# Editing a nanobody against a putative pre-16S rRNA nuclease

A methionine on a helix marks the binding site on the target, a putative pre-16S rRNA nuclease from Bacillota. The starting nanobody met this flexible, nonpolar side chain with CDR3, while its other loops and framework covered neighboring surfaces. All structures and outcomes here were computed, and none was tested experimentally.

Target sequence: MRILGLDVGSRTIGVACSDPLLLTAQGMETIRRQSQKKDFARLKEIIKEKDVHRVVVGKPRHMNGDYSENMEKIEQFVSELKKVLPEMEFVYWDERLTTVMATQVLMEGNVRREKRKQFVDKMAAVLILQNYLDAQGG

Starting nanobody: QVQLVESGGGLVQPGGSLRLSCVDSRSISHRYIMNWYRQAPGKERELVAALLTDGSTFYADSVKGRFTISRDNAKNTVYLQMRDLKPEDTAVYYCNLIDLRTGKFAPWGQGTQVTVSS

Co-folded model of the target and the binder:
């Protein structure tokens, strides 16, 4: 029984999955969004293949607690996904701290802005899920 | 507190190899992002390589294909394997980590000197 991590964007969905002992997150793939039907079909395949029992979805928050316009799109995505996975448990998880931490590594090393975005985008689902797993075990 | 010790530097000829080590006496866990940086005299610190918790990596363009970051959990050690060294790789090399739980860097160590000269 594994946990799946999702970074839902407008053009892509980043996917990470836990090990069976719920200790570490592994990056799986990035789904290039085409249609809701195709996107959800791929997610259902992954969930079956990996025996997933919980889905963690990154939820950006402002430092003062305000929600962003992207949050409304993510909530709609999850609402529609629940209709085709009615028995799946979904959990939102704040991704701002993990994004800030990854950015700090890159800024300390004077990495250019374009490359910083590539690094963070590539790793976002892994960082969200790993932070969630650490909070559950800790 | 976390203390990081870099080692493995030295004087080598162009084209040579070195393996740098970074040891944390407390423990290295899957919740750290492990990094190697370098700083040449008169230049800003540069990120050389990063190792994420899932084993995925990031490299500076200047070292891609020549340097490899890795981890040995049994020894609580992070390595930077450097091959095909060039004079422009001359610098003090530092390792560091960031704890995903706290968001804090470890204190910087003294680093290890790498000198590449003919």
């Amino acid at each position: 029984m594994r946990i799946l991590g999702l970074d839902v964007g407008s053009r892509t969905i980043g996917v990470a999955c836990s090990d069976p002992l719920l200790l570490t997150a592994q990056g799986m793939e990035t789904i290039r969004r085409q249609s809701q039907k195709k996107d959800f079909a791929r997610l259902k395949e992954i969930i079956k293949e990996k025996d997933v029992h919980r889905v963690v979805v990154g939820k950006p928050r402002h430092m003062n607690g305000d929600y962003s316009e992207n949050m409304e799109k993510i909530e709609q995505f999850v609402s529609e996904l629940k209709k085709v996975l009615p028995e799946m448990e979904f959990v939102y998880w704040d991704e701002r701290l993990t994004t800030v931490m990854a950015t700090q590594v890159l800024m300390e090393g004077n990495v250019r802005r374009e490359k910083r975005k590539q690094f963070v985008d590539k790793m976002a689902a892994v960082l969200i899920l790993q932070n969630y797993l650490d909070a559950q075990g800790g | 507190q976390v203390q990081l010790v870099e080692s493995g530097g030295g004087l080598v000829q162009p084209g040579g190899s070195l393996r740098l080590s970074c040891v944390d006496s407390r423990s290295i866990s899957h919740r750290y992002i492990m990094n190697w940086y370098r700083q040449a005299p008169g230049k800003e610190r540069e990120l050389v390589a990063a190792l994420l918790t899932d084993g995925s990596t990031f490299y500076a363009d200047s070292v891609k294909g020549r340097f490899t970051i890795s981890r040995d959990n049994a020894k609580n050690t992070v390595y930077l394997q450097m091959r095909d060294l060039k004079p422009e790789d001359t610098a003090v090399y530092y390792c560091n980590l960031i704890d995903l739980r706290t968001g804090k860097f470890a204190p910087w160590g003294q680093g290890t000197q790498v000198t590449v000269s003919s």

Numbering is sequential along each chain, not by antibody convention. Every edit was to the binder and was carried forward only where stated.

## CDR3 and CDR2 along the target's helices and strand

Trial 1 changed L to V at position 100, where leucine touched target M101 and Q130. Binding was predicted to be essentially unaffected. Valine lost Q130 but kept M101 and a backbone hydrogen bond to target N131, which apparently sufficed.

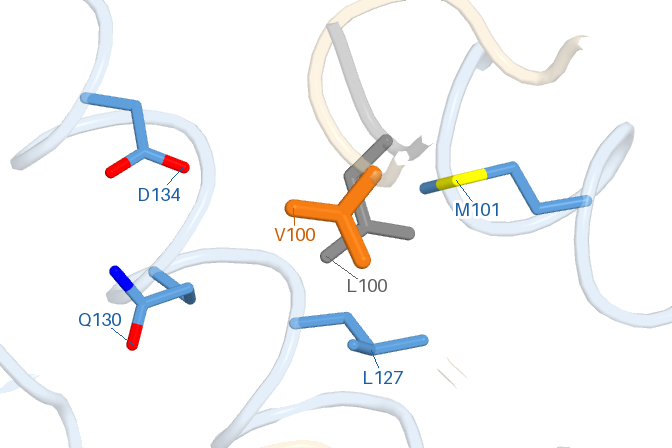
L to V at position 100, with the old side chain gray, the new one orange, and target M101, L127, Q130 and D134 blue. The close-ups each come from a single predicted structure, whose polar contacts are dashed; the discussion ignores those that don't recur across predictions.

Trial 2 changed D to E at position 54, which hydrogen-bonded to target Q26 and G27. The variant was expected to bind more weakly than the best design so far. Glutamate kept the G27 bond and reached target A25, but the backbone bond to Q26 disappeared, suggesting that the longer side chain displaced the loop.

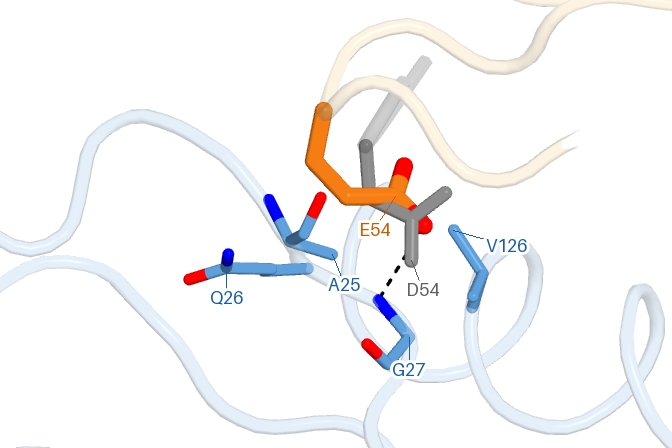
D to E at position 54, beside target A25, Q26, G27 and V126.

Trial 3 combined G to T at position 55, which had no steady contact, with I to Y at position 98, which touched target M101 and V105. The predicted grip tightened, and both edits were carried forward. T55 hydrogen-bonded to the backbone of target G27. Y98 kept isoleucine's contacts, added target Q104 and bonded to the M101 backbone. Either edit could have supplied the gain.

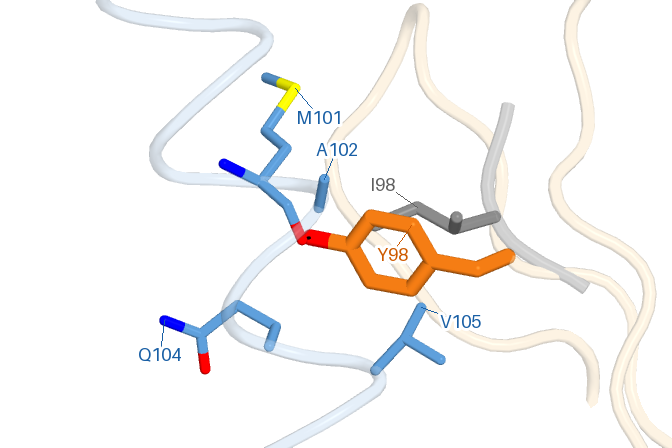
I to Y at position 98, beside target M101, A102, Q104 and V105.

Trial 4 changed F to H at position 105, whose ring lay against target V105 and E108. This binder was predicted to bind far less avidly than the best design so far. Histidine hydrogen-bonded to E108, but it and binder I33, N35 and Y37 lost their hold on V105. A polar bond probably could not replace nonpolar cover over that valine.

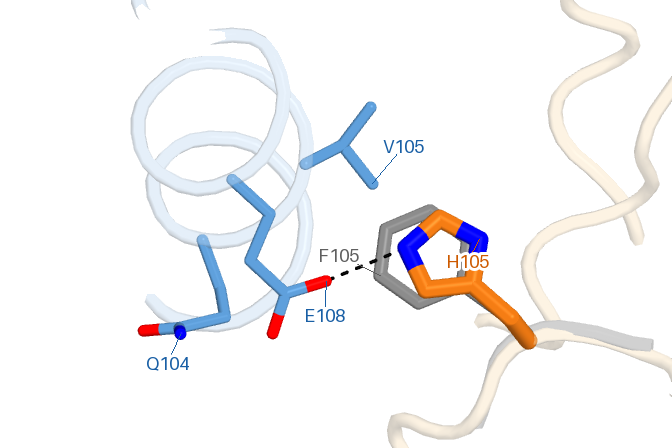
F to H at position 105, beside target Q104, V105 and E108.

## CDR1 and the rim of the site

Trial 5 changed H to G at position 30, which touched target T24 and Q130. Computed binding held about steady. Glycine only grazed Q130, suggesting that histidine's contacts contributed little in this design.

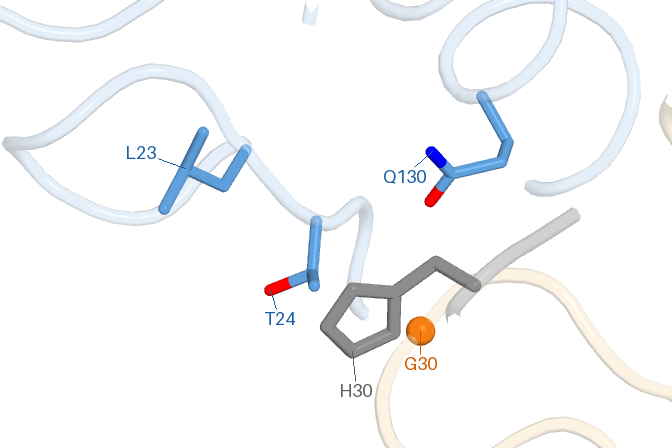
H to G at position 30, beside target L23, T24 and Q130.

Trial 6 paired R to Y at position 31, which brushed target D134, with N to D at position 35, which touched target V105. The modelled binder adhered far worse than the best design so far. It could not be placed reliably, so its contacts offered no explanation. A charge beside nonpolar V105 may have been costly, but neither edit was isolated.

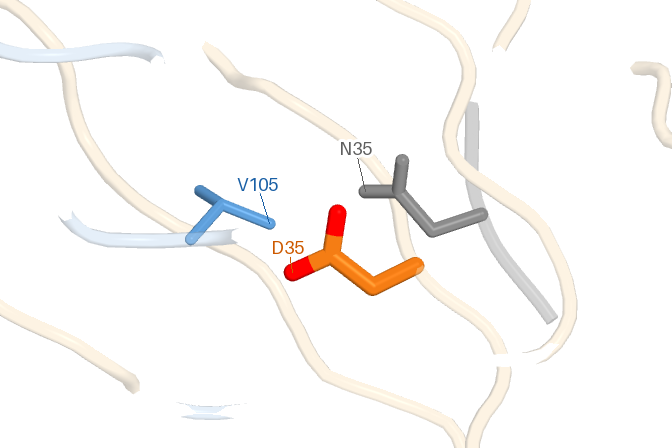
N to D at position 35, beside target V105.

## The helical faces around target M101 and F119

Trial 7 changed G to L at position 103, where glycine scarcely reached target M101. Binding was predicted to improve, and the edit was carried forward. Leucine settled against M101, plausibly shielding it from water. Binder L100 also gained contact with M101, while binder S56 bonded to the backbone of target K122 and binder F58 reached target Q118.

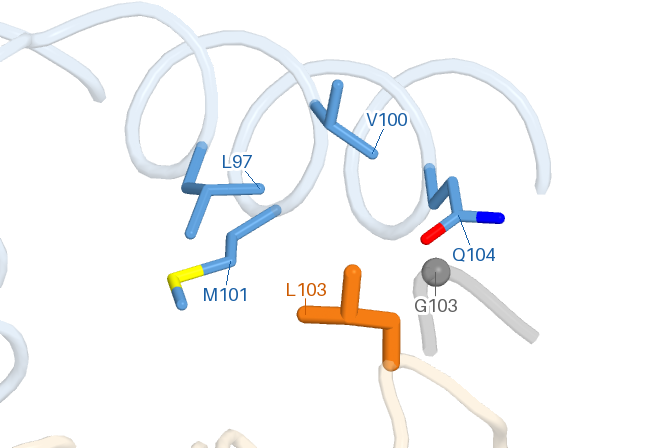
G to L at position 103, beside target L97, V100, M101 and Q104.

Trial 8 changed F to Y at position 58, which rested on target Q118 and F119. Weaker binding was expected than for the best design so far. Tyrosine retained only F119, and binder S56 and Y98 each lost a hydrogen bond. Accommodating the hydroxyl may have shifted the binder.

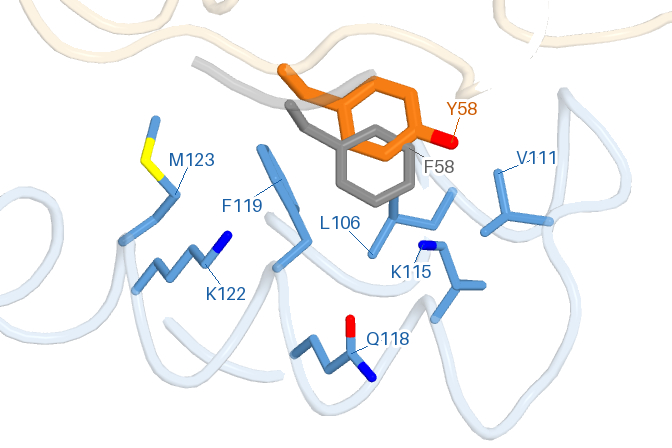
F to Y at position 58, with target residues including K115, Q118, F119 and K122.

Trial 9 combined I to V at position 33, which touched target L127, with S to T at position 56, which bonded to the backbone of target K122. The computed grip loosened. The shorter valine made no steady contact, while threonine still touched K122 but bonded to target G27 instead. Either change could have been responsible.

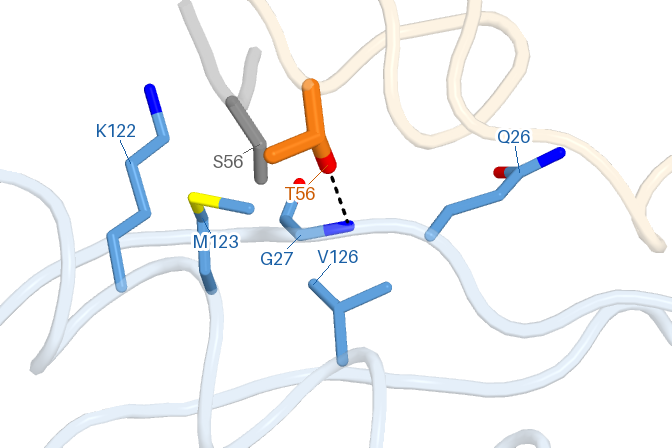
S to T at position 56, beside target Q26, G27, K122, M123 and V126.

Trial 10 changed L to F at position 103, which lay on target M101. The variant was predicted to bind about as avidly as the best design so far. Phenylalanine kept M101 and added target L97, suggesting that covering the methionine mattered more than extra reach.

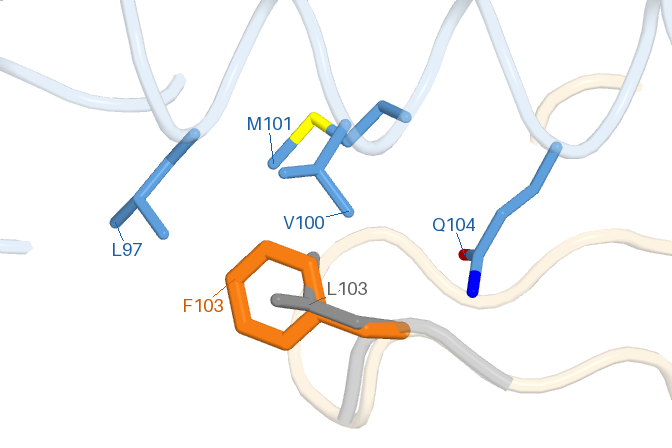
L to F at position 103, beside target L97, V100, M101 and Q104.

## The surface from target T24 to M101

Trial 11 paired R to F at position 31, by then without a steady contact, with L to I at position 100, which touched target M101 and L127. Predicted binding deteriorated. F31 reached target T24 and Q130, and I100 added Q130, but binder T55 lost its bond to target G27. The added packing may have pulled CDR2 out of alignment.

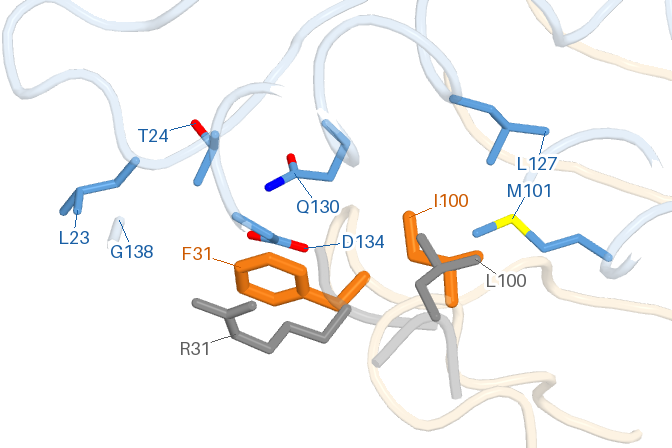
L to I at position 100 and R to F at position 31, with target residues including T24, M101, L127 and Q130.

Trial 12 combined T to G at position 55 with Y to I at position 98. Threonine had bonded to target G27, and tyrosine had covered target M101, Q104 and V105, bonding to Q104. The modelled binder held far worse than the best design so far. No reliable placement emerged, but the result suggested that at least one replaced residue remained important alongside binder L103.

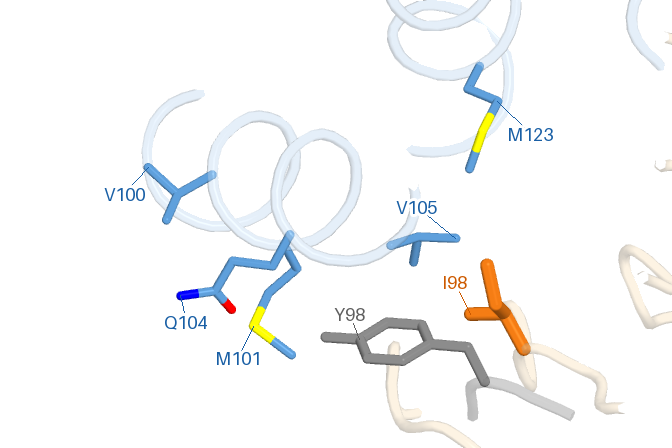
Y to I at position 98, with target residues including M101, Q104 and V105.

Trial 13 changed L to M at position 100, where leucine spanned target M101 and L127. Binding was predicted to suffer. Methionine kept only M101, and binder T55 and S56 lost their bonds to the target backbone. Since valine had been tolerated earlier, the longer, more flexible chain may have fitted poorly.

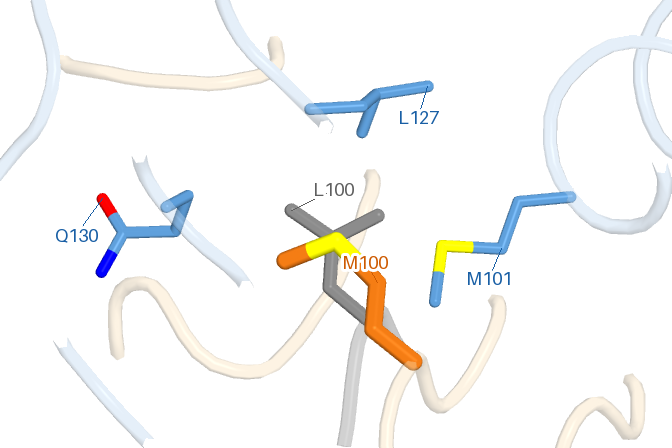
L to M at position 100, beside target M101, L127 and Q130.

Trial 14 combined L to I at position 52, which touched target M123, V126 and L127, with L to Y at position 100, which touched target M101 and L127. The variant was expected to bind far more weakly than the best design so far. I52 met only target F119, and Y100 only M101. Losing the nonpolar patch around L127 was a likely cause, though neither edit was tested alone.

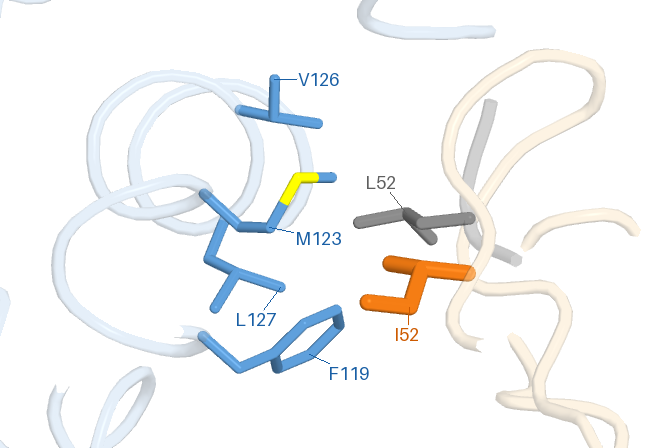
L to I at position 52, beside target F119, M123, V126 and L127.

Trial 15 changed H to S at position 30, which rested on target T24. The predicted grip was looser than before. Serine only skimmed target T24, A25 and Q130. Glycine had been tolerated in an earlier design, so losing histidine's contact did not readily explain this result.

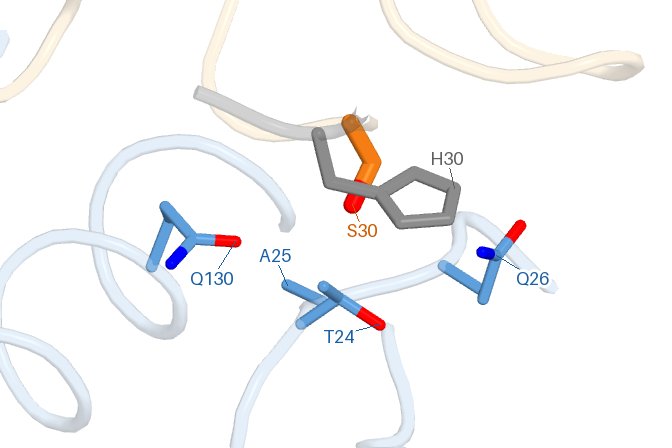
H to S at position 30, beside target T24, A25, Q26 and Q130.

Trial 16 changed Y to L at position 98, where tyrosine covered target M101, Q104 and V105. This binder was predicted to bind far less avidly than the best design so far. Leucine kept M101 and V105 but lost both packing and a hydrogen bond with Q104. Nonpolar contact alone seemed insufficient without tyrosine's reach and hydroxyl.

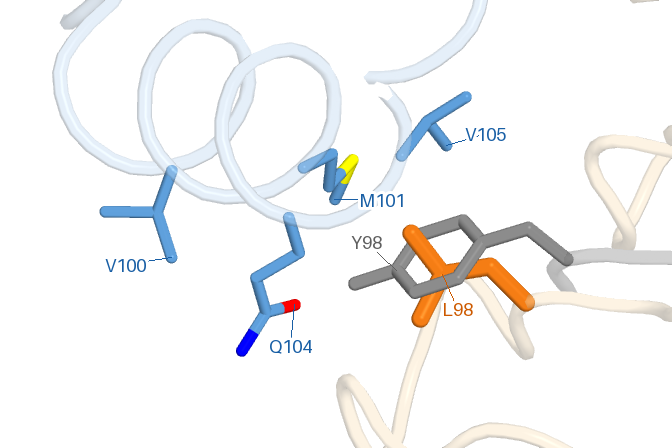
Y to L at position 98, beside target V100, M101, Q104 and V105.

## The CDR2 turn at target Q26 and G27

Trial 17 changed only T to G at position 55, which bonded to the backbone of target G27. Computed binding deteriorated sharply. Glycine made no steady contact, and binder L52 slipped from target V126 and L127 toward F119. Threonine therefore probably helped position the whole loop.

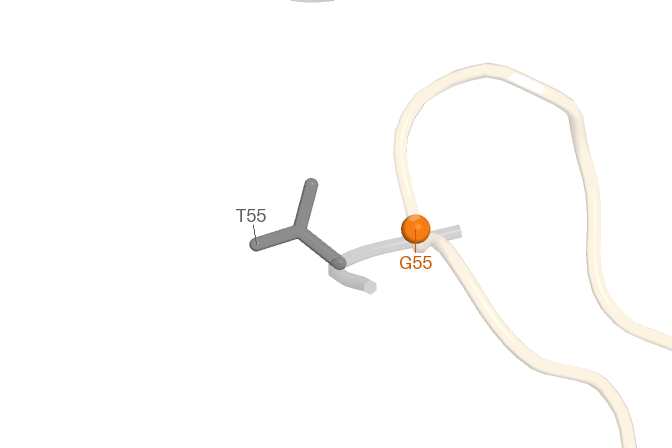
T to G at position 55, with the old binder overlaid on the new pose and no target residue near enough to draw.

Trial 18 changed T to G at position 53, which touched target Q26 and V126. The modelled binder adhered better than the best design so far, and the edit was kept. Glycine hardly met Q26, but binder D54 gained packing and both backbone and side-chain hydrogen bonds with it, although binder S56 lost its bond to target K122. A smaller, more flexible residue may have let the turn settle against the strand.

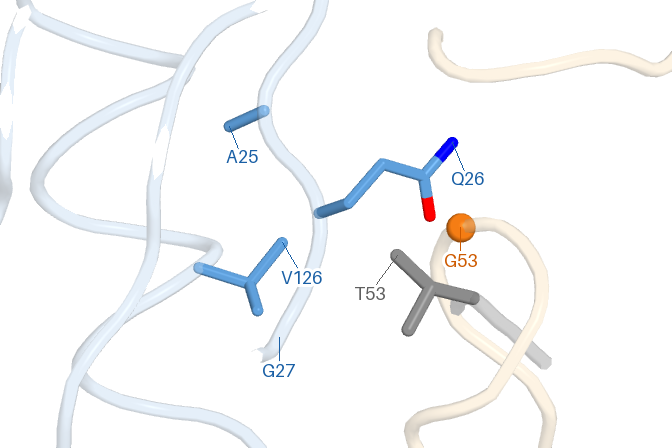
T to G at position 53, beside target A25, Q26, G27 and V126.

## The whole interface

The best design overall carried T to G at position 53, G to T at position 55, I to Y at position 98 and G to L at position 103. It was predicted to bind far better than the start, with a confidently modelled interface.

Final nanobody: QVQLVESGGGLVQPGGSLRLSCVDSRSISHRYIMNWYRQAPGKERELVAALLGDTSTFYADSVKGRFTISRDNAKNTVYLQMRDLKPEDTAVYYCNLYDLRTLKFAPWGQGTQVTVSS

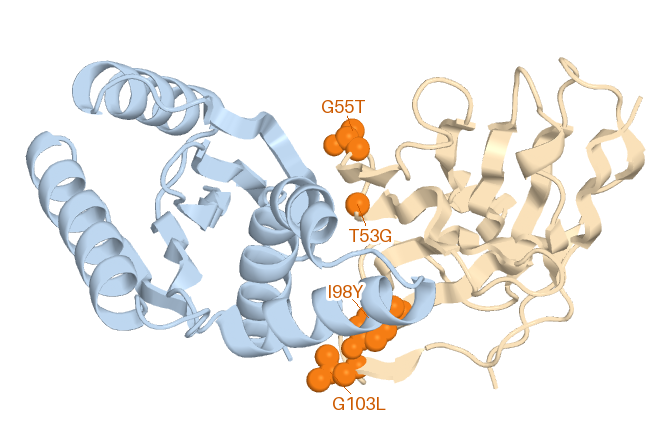
The final complex, with the target pale blue, the binder pale orange and side chains differing from the start as orange spheres.

Over the target helix bearing M101, Q104 and V105, the predictions favored tyrosine at binder position 98, phenylalanine at 105, a large nonpolar residue at 103 and leucine at 100, where valine was tolerated early on. At the target strand, they favored glycine at binder position 53 and short hydrogen-bonding side chains, D54 and T55. Binder L52 and F58 supplied nonpolar packing on the target helix spanning Q118 to L127. The unedited framework added salt bridges from binder R45 and D61 to target E108 and K115, respectively.

The predictions disfavored histidine at binder position 105, leucine at 98 and glycine at 55 most strongly, followed by glutamate at 54, tyrosine at 58, methionine at 100 and serine at 30. Overall, they favored covering the target's nonpolar helix faces while preserving hydrogen bonds to its strand.